Target, an HTH cro/C1-type domain-containing protein from Bacteroidota: MKSFGQQIKELREKEQWTQRRLANALDVDVAVLSRIENENRFPKKRVGDIIRVVSNLFDTPESYLKLTYLSDEIASILETEEDYQEILKVTEAKVHYGREKKSVQSKLNFENESD

Starting binder, a nanobody: EVQLVESGGGLVQAGGSLRLSCAASGFAVSSGIMYWYRQAPGKEREWVAAINRNGTTFYADSVKGRFTISRDNSKNTVYLQMNSLKPEDTAVYYCNVKLKISGVDGVRYWGQGTQVTVSS

In silico complex, binder last:
């Protein structure tokens, strides 16, 4: 199963881009891109930008990239847990609860819908 | 004006098939990434499939092997062929496009949706 970083590497190589060229487009240095591609390690505050830029550059759906990234992160957290199925069930409930709270708060603040 | 109109939804028995259509106007379906999403009652909207500008297809794991997204540029239409349907596939299906805007993130346009109901 390909990691998100390996996906980025394959997309870049399919278009025959160098790591330097993609690093420049992502506004990171080449060493950071190398860690992204080879170690699947991302500067967490930049992941949204990285997904957007990779999607635009290589014509790949953001939803597909997000799914790969988030599933890698969740799997990494859960790989040592024997009760991972129960953890996922409870996690889904917590996500739904949190989204309902934010939806109510957005309506009260007159801020538009989030993405 | 960009518009997306879904059609082809209906009631079908488990194991059956349906083909959804998304007719586009105001842009060429080959000029952006075309998506299918779905939303079941009481659930969050979820991504189902996508086709990019060069025709490469992408699928969520829950539908891979059963659903096929395709595109007919001459009819400016995107399709979702749904086979081996399960009651869990019951949802409103939405077509969506993301169009690039220079210097800006893309903009998304949504259709109104078509209902798919799979009875057991």
């Amino acid at each position: 199963m390909k990691s998100f970083g390996q996906q980025i590497k394959e997309l870049r190589e399919k278009e025959q881009w160098t790591q330097r060229r993609l690093a420049n487009a992502l506004d990171v240095d080449v060493a950071v891109l190398s860690r992204i591609e080879n170690e699947n390690r991302f500067p967490k505050k930049r992941v949204g930008d990285i997904i957007r830029v990779v999607s635009n550059l290589f014509d790949t759906p953001e939803s597909y990239l997000k799914l790969t990234y988030l599933s890698d992160e969740i799997a990494s957290i859960l790989e040592t847990e024997e009760d991972y199925q129960e953890i996922l069930k409870v996690t889904e409930a917590k996500v739904h609860y949190g989204r309902e709270k934010k939806s109510v708060q957005s309506k009260l603040n007159f801020e538009n819908e989030s993405d | 004006e960009v518009q997306l109109v879904e059609s082809g939804g209906g009631l079908v028995q488990a194991g059956g098939s349906l083909r959804l259509s998304c007719a586009a106007s105001g842009f060429a379906v080959s000029s952006g990434i075309m998506y299918w999403y779905r939303q079941a009652p009481g659930k969050e909207r979820e991504w189902v499939a996508a086709i990019n500008r060069n025709g490469t297809t992408f699928y969520a794991d829950s539908v891979k092997g059963r659903f096929t997204i395709s595109r007919d540029n001459s009819k400016n239409t995107v399709y979702l062929q749904m086979n081996s349907l399960k009651p869990e596939d019951t949802a409103v299906y939405y077509c969506n496009v993301k169009l690039k805007i220079s210097g800006v993130d893309g903009v998304r346009y949504w259709g109104q949706g078509t209902q798919v109901t799979v009875s057991s």

The site runs from target Arg52 to Leu67, where a loop of Asp59, Thr60 and Pro61 joins two helices, and takes in the more distant Arg99. The nanobody meets it with its binding loops, CDR1 to CDR3, and part of its framework. Numbering is sequential along each chain, with no antibody scheme. All structures and outcomes here are computed, and none of these binders has been made or assayed.

The first candidate changes binder phenylalanine 58 to valine in CDR2, where the ring rests on target Thr60, Pro61 and Tyr64. It ranks worse than the start. The model cannot place it reliably, and valine is probably too small to cover this patch.

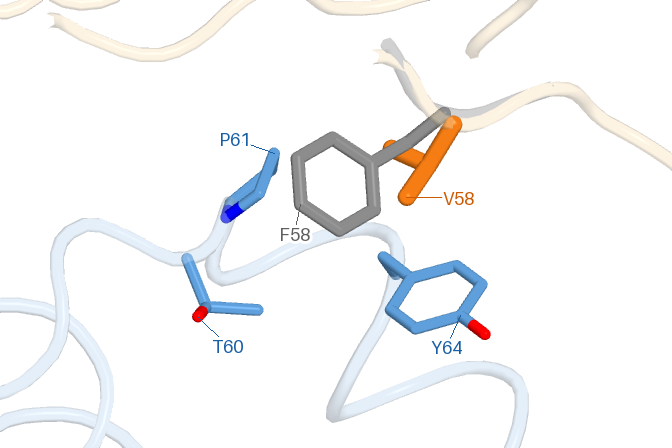
Phenylalanine 58 to valine, with the old side chain gray, the new one orange, and target Thr60, Pro61 and Tyr64 blue. These views use one predicted model apiece and draw its polar contacts as dashes; the text counts only contacts that most of the models share.

The next candidate pairs asparagine 52 to isoleucine with arginine 53 to glutamate. Both original CDR2 residues hydrogen-bond to target Asp59, and the arginine also forms a salt bridge with it. The pair is predicted to weaken binding greatly, and no dependable pose emerges. Isoleucine has no hydrogen-bonding side chain and glutamate may repel the aspartate, so either could be responsible.

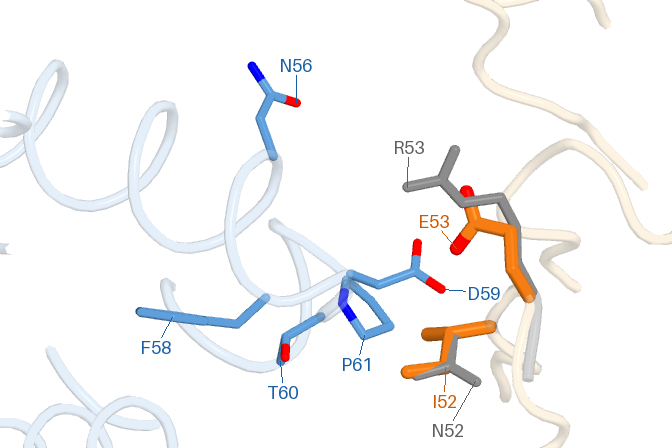
Asparagine 52 to isoleucine and arginine 53 to glutamate, near target Asp59, Thr60 and Pro61.

Asparagine 54 to alanine comes with glycine 103 to proline. The asparagine, in CDR2, only grazes target Asp59, and the glycine, in CDR3, has no lasting contact. This candidate ranks better and becomes the running best. Binder Ala54 remains marginal, while the backbones of binder Pro103 and Ser102 hydrogen-bond to target Asn56. Proline may stiffen CDR3 in a useful shape, though neither mutation is tried alone.

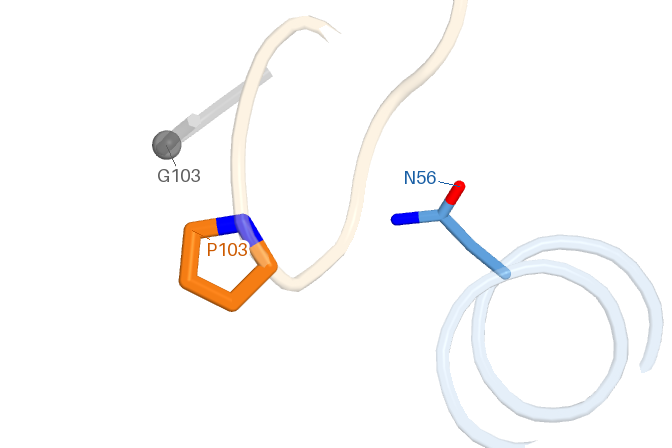
Glycine 103 to proline, beside target Asn56.

On that background, arginine 108 to histidine replaces a CDR3 residue that forms a salt bridge with target Glu62. The calculation strongly favors the mutation, and it is carried forward. Histidine hydrogen-bonds to the same glutamate, and new hydrogen bonds link the binder's Ala54 backbone to target Asp59 and its Lys98 to target Ser55. The shorter side chain may let the whole interface settle more closely.

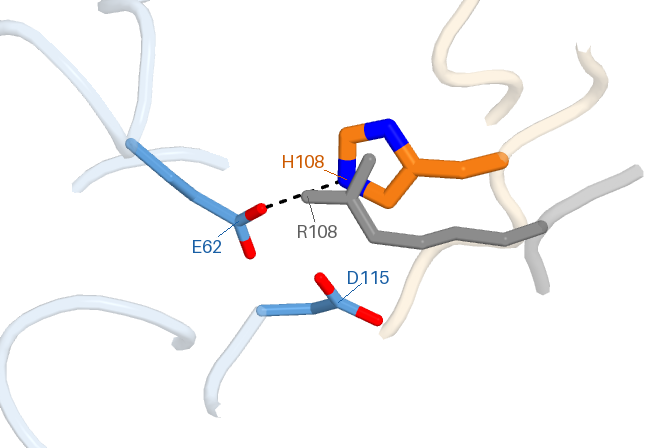
Arginine 108 to histidine, with target Glu62 and Asp115.

Also in CDR3, isoleucine 101 to threonine accompanies valine 104 to isoleucine. Binder Ile101 has no stable contact, while Val104 lies against target Val53 and makes backbone hydrogen bonds to target Arg52 and Asn56. Together they are predicted to strengthen binding, and both join the running best. Binder Ile104 keeps those contacts and also reaches target Leu57, although binder Asp105 loses a backbone bond to target Asn56. The extra carbon plausibly fills the hydrophobic patch better, but the threonine may contribute too.

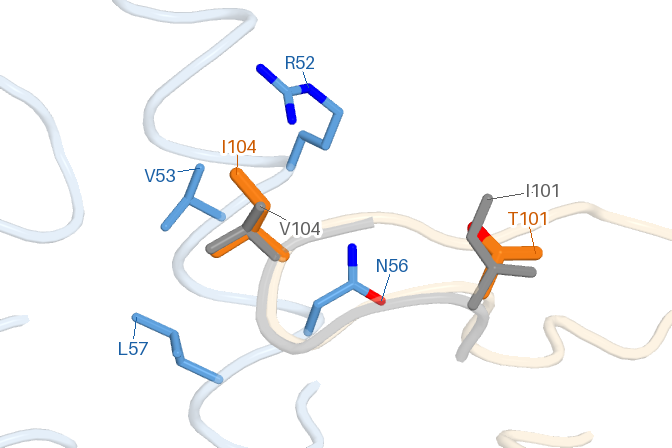
Isoleucine 101 to threonine and valine 104 to isoleucine, with target Arg52, Val53, Asn56 and Leu57.

Another candidate combines tyrosine 35 to isoleucine with asparagine 52 to tyrosine. Binder Tyr35, in CDR1, leans on target Pro61 and hydrogen-bonds to the backbone of target Glu62, while binder Asn52 bonds to the backbone of target Asp59. It ranks far worse and has no trustworthy pose. Both original side chains may be closely matched to the target's exposed backbone, though their effects cannot be separated here.

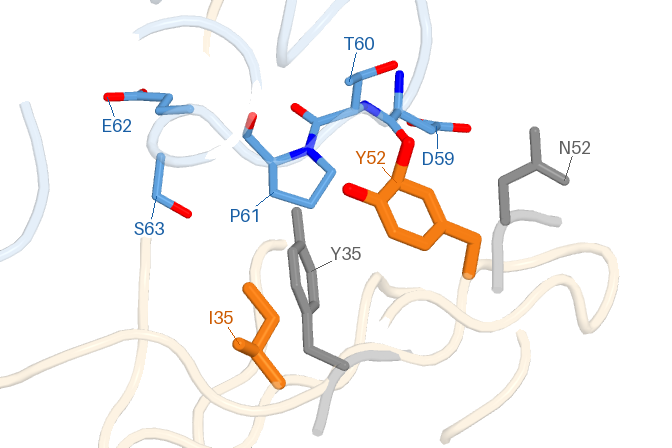
Tyrosine 35 to isoleucine and asparagine 52 to tyrosine, along target Asp59 to Ser63.

Glycine 106 to serine adds a side chain where CDR3 just brushes target Asn56. By the model, this candidate is less likely to bind. Serine makes only glancing contact with target Asn56 and Glu62. Hydrogen bonds to that asparagine shift from binder Lys98, Lys100 and Ile104 to Ser102 and Pro103, suggesting that glycine permits a better loop shape.

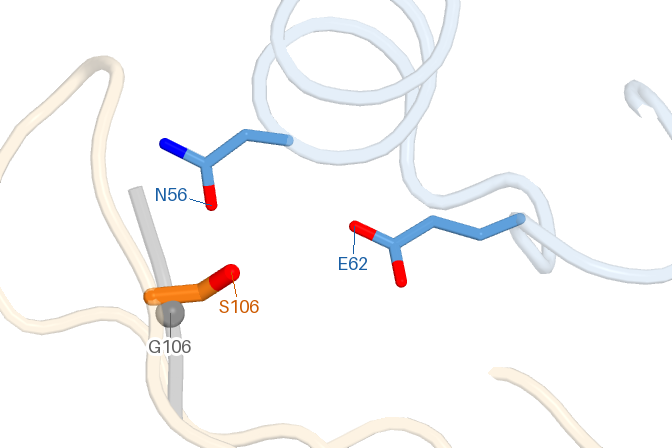
Glycine 106 to serine, near target Asn56 and Glu62.

Lysine 98 to aspartate is tried with glycine 106 to leucine. The CDR3 lysine hydrogen-bonds to target Ser55 and Asn56 and lies against Glu62, while the glycine hardly meets the target. The calculation strongly disfavors the pair. Both new residues reach target Arg52, the aspartate through a salt bridge, but the aspartate also sits near target Glu62. Binder Ile104 loses its backbone bonds and its contact with target Val53. Charge repulsion and a displaced loop probably outweigh the gains.

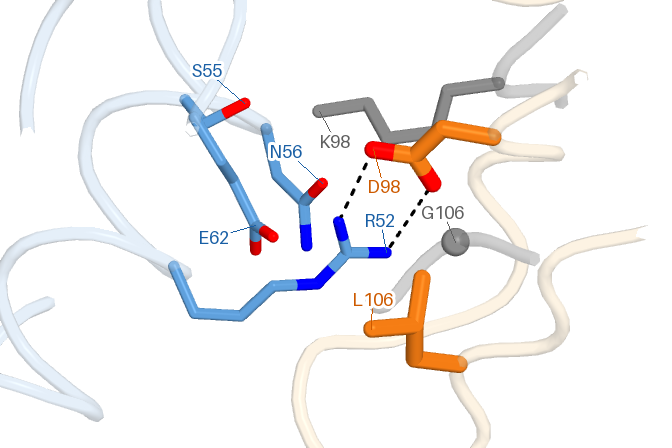
Lysine 98 to aspartate and glycine 106 to leucine, with target Arg52, Ser55, Asn56 and Glu62.

Tyrosine 35 to histidine and phenylalanine 58 to leucine together alter the binder rings that touch target Pro61. Binding is predicted to weaken sharply, and the pose becomes uncertain. The smaller replacements probably cover the proline less well, and histidine may miss the backbone bond that tyrosine makes.

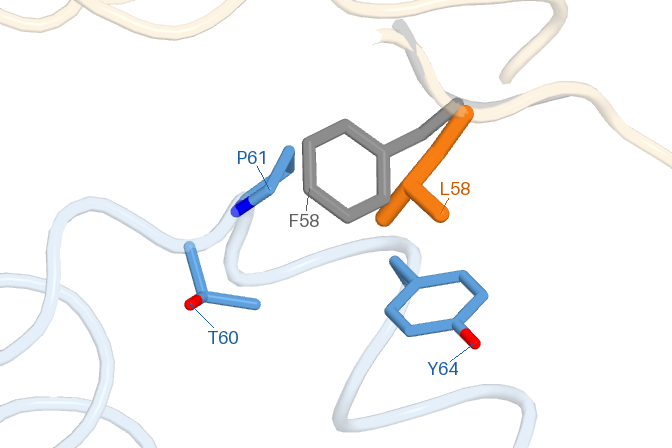
Phenylalanine 58 to leucine, with target Thr60, Pro61 and Tyr64.

Lysine 100 to threonine changes a CDR3 residue that lies along target Asn56 and hydrogen-bonds to its backbone. The candidate ranks worse. Threonine scarcely reaches the asparagine, and neighboring CDR3 hydrogen bonds rearrange, so the lysine's length appears useful.

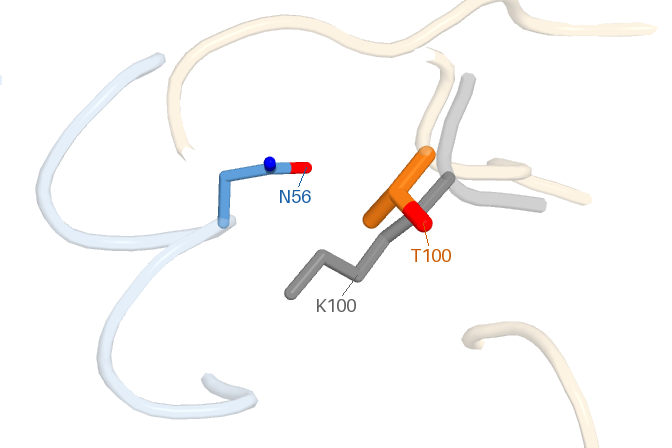
Lysine 100 to threonine, beside target Asn56.

Next come aspartate 105 to leucine and histidine 108 to phenylalanine. The aspartate forms a salt bridge with target Arg52, and the histidine hydrogen-bonds to target Glu62. The model finds this candidate much less likely to bind. Leucine offers only a backbone bond to target Asn56, and phenylalanine touches the glutamate without bonding to it. These charged target residues seem to need polar partners, though the share of each mutation is unknown.

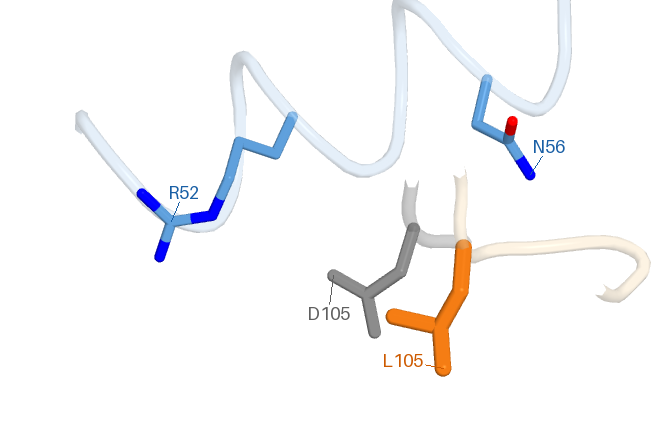
Aspartate 105 to leucine, with target Arg52 and Asn56.

Tyrosine 35 to arginine, on its own, replaces the residue that touches target Pro61 and bonds to the Glu62 backbone. It ranks far worse, with no reliable placement. A positive charge might seem suited to the nearby glutamate, but arginine probably cannot reproduce the fit of the ring and its hydroxyl.

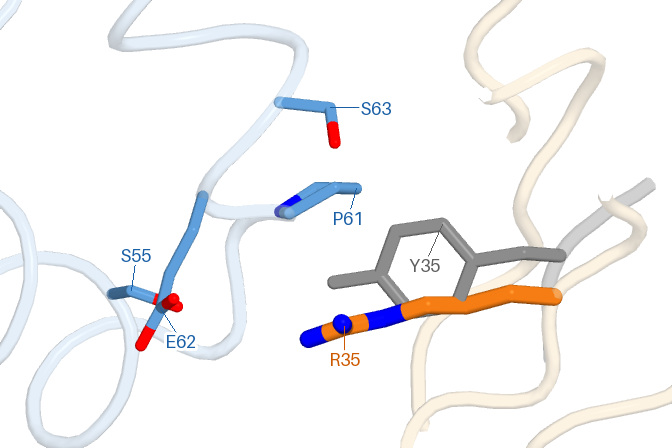
Tyrosine 35 to arginine, with target Ser55, Pro61, Glu62 and Ser63.

Asparagine 52 to aspartate is paired with glycine 106 to aspartate. The asparagine bonds to the backbone of target Asp59, and the glycine skims target Asn56. The pair is heavily disfavored by the calculation, which settles on no clear pose. At binder position 52, aspartate cannot donate the amide's hydrogen bond and may repel target Asp59. At 106, it may distort CDR3.

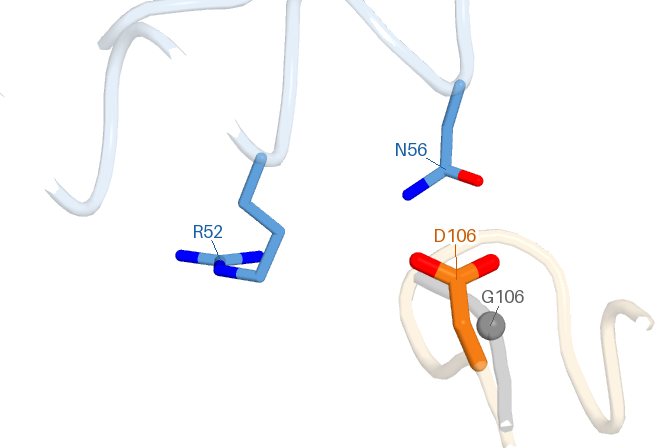
Glycine 106 to aspartate, near target Arg52 and Asn56.

Phenylalanine 58 to tyrosine adds a hydroxyl to the binder ring lying on target Thr60, Pro61 and Tyr64. It ranks about the same, and the running best keeps phenylalanine. Tyrosine touches the same residues. Set beside the valine result, this suggests that the aromatic ring is what counts.

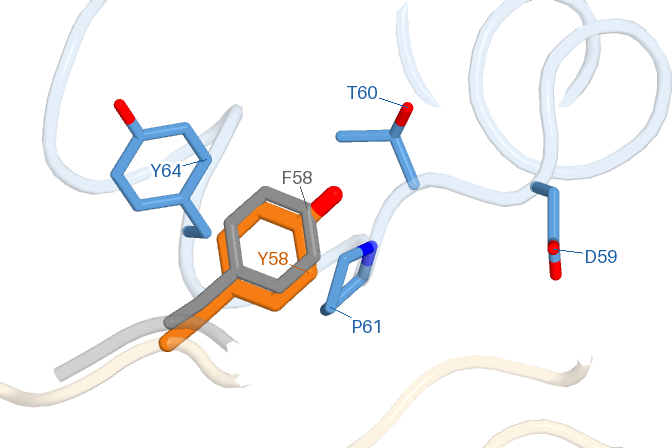
Phenylalanine 58 to tyrosine, with target Asp59, Thr60, Pro61 and Tyr64.

Isoleucine 104 to glutamate changes the residue that covers target Val53 and Leu57 and makes backbone bonds to target Arg52 and Asn56. It is predicted to weaken binding substantially. Of those contacts, glutamate retains only the valine. A charged group is likely costly on this hydrophobic patch.

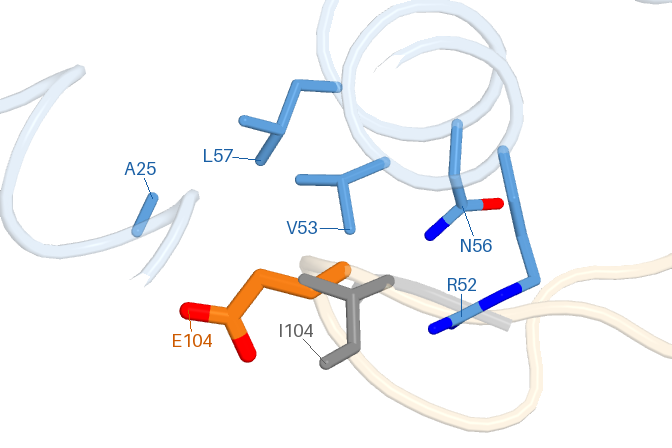
Isoleucine 104 to glutamate, with target Arg52, Val53, Asn56 and Leu57.

Arginine 53 to histidine comes with aspartate 105 to proline. In the running best, the arginine rests on target Asp59 and bonds to it through its own backbone, while the aspartate pairs with target Arg52. This candidate ranks far worse and cannot be placed with confidence. Proline removes a charge and constrains CDR3, and histidine may suit the target aspartate less well, so either could matter.

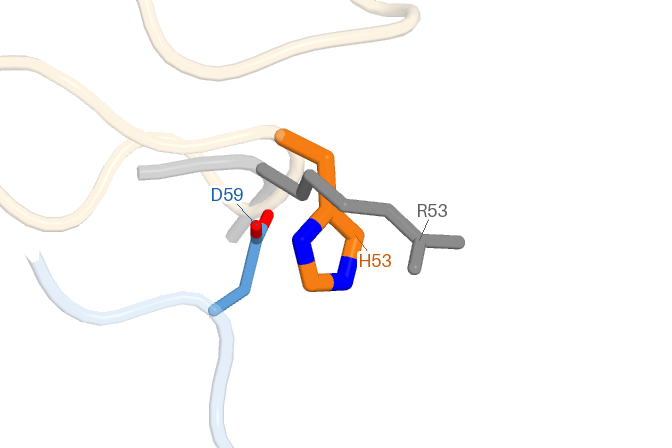
Arginine 53 to histidine, beside target Asp59.

Isoleucine 104 to valine and histidine 108 to arginine restore the starting residues at positions touching target Val53 and Leu57, and target Glu62, respectively. By the model, the result is far less likely to bind. Valine no longer reaches the leucine. Arginine regains its salt bridge, but binder Lys98 loses its bonds to target Ser55 and Asn56. This agrees with the earlier gains and suggests that overall fit matters more than that salt bridge.

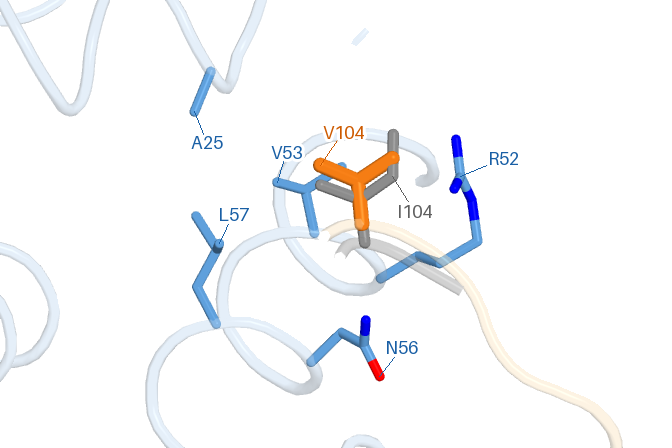
Isoleucine 104 to valine, with target Arg52, Val53, Asn56 and Leu57.

Isoleucine 33 to glutamine alters a CDR1 residue nestled against target Asp59, Thr60 and Pro61. The calculation strongly disfavors it. Glutamine gains a hydrogen bond to the backbone of target Asp59, but binder Tyr35, Tyr37 and Ala54 lose theirs to target Glu62, Ser63 and Asp59, respectively. The compact hydrophobic residue probably seats the target loop so that those bonds can form.

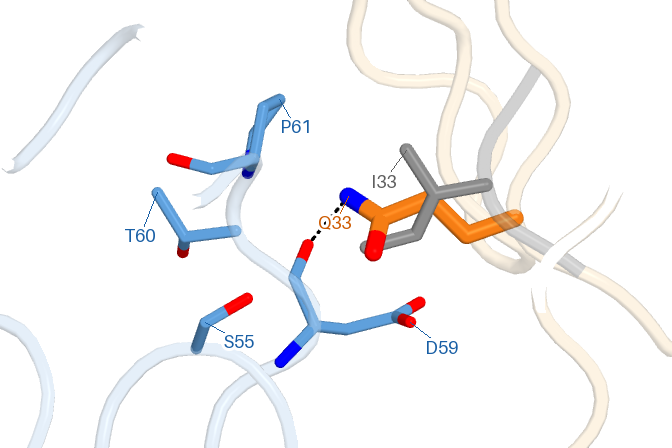
Isoleucine 33 to glutamine, with target Ser55, Asp59, Thr60 and Pro61.

Alanine 50 to phenylalanine enlarges a CDR2 residue in contact with target Pro61. The candidate ranks worse. The ring touches target Asp59 and Thr60 as well as the proline, but the binder adopts a different pose, probably because the original one leaves no room for it.

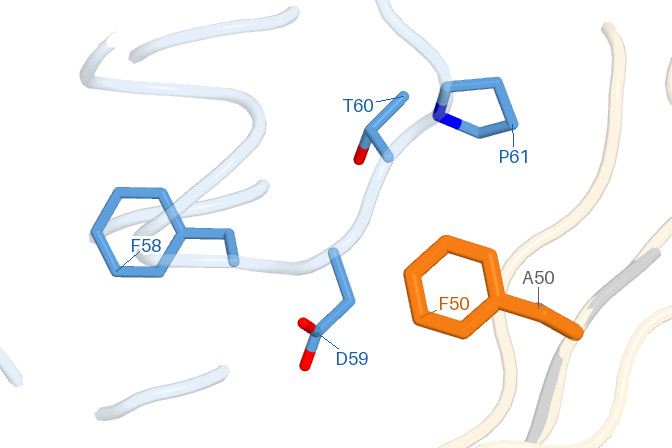
Alanine 50 to phenylalanine, with target Phe58, Asp59, Thr60 and Pro61.

The best design overall carries asparagine 54 to alanine, isoleucine 101 to threonine, glycine 103 to proline, valine 104 to isoleucine and arginine 108 to histidine. It ranks far better than the start, and its interface is predicted with confidence.

Final sequence: EVQLVESGGGLVQAGGSLRLSCAASGFAVSSGIMYWYRQAPGKEREWVAAINRAGTTFYADSVKGRFTISRDNSKNTVYLQMNSLKPEDTAVYYCNVKLKTSPIDGVHYWGQGTQVTVSS

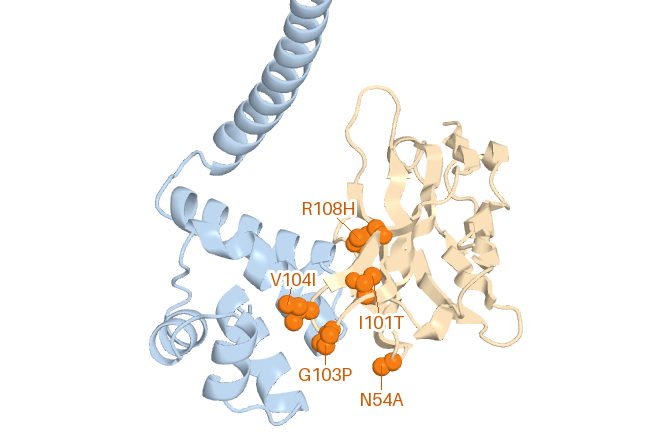
The final complex, with the target pale blue, the binder pale orange and the side chains that differ from the start as orange spheres.

The predictions favor a binder that closely surrounds target Pro61, using hydrophobic Ile33, small Ala50, the ring and hydroxyl of Tyr35, and phenylalanine or tyrosine at 58. Binder Asn52 and Arg53, with the Ala54 backbone, hold target Asp59. In the framework, Tyr37 bonds to target Ser63, Trp47 covers target Ser63 and Tyr64, and Glu44 pairs with target Arg99, though no candidate varies these positions.

In CDR3, the predictions favor isoleucine at 104 against target Val53 and Leu57, lysines at 98 and 100 reaching the target's Ser55 and Asn56, aspartate at 105 for target Arg52, histidine over arginine at 108 for target Glu62, and glycine at 106. They disfavor glutamine at binder position 33, arginine at 35, bulk at 50, loss of the ring at 58, a short side chain at 100 and negative charge at 104. On the evidence of paired mutations only, they also disfavor acidic residues facing target Asp59 or Glu62.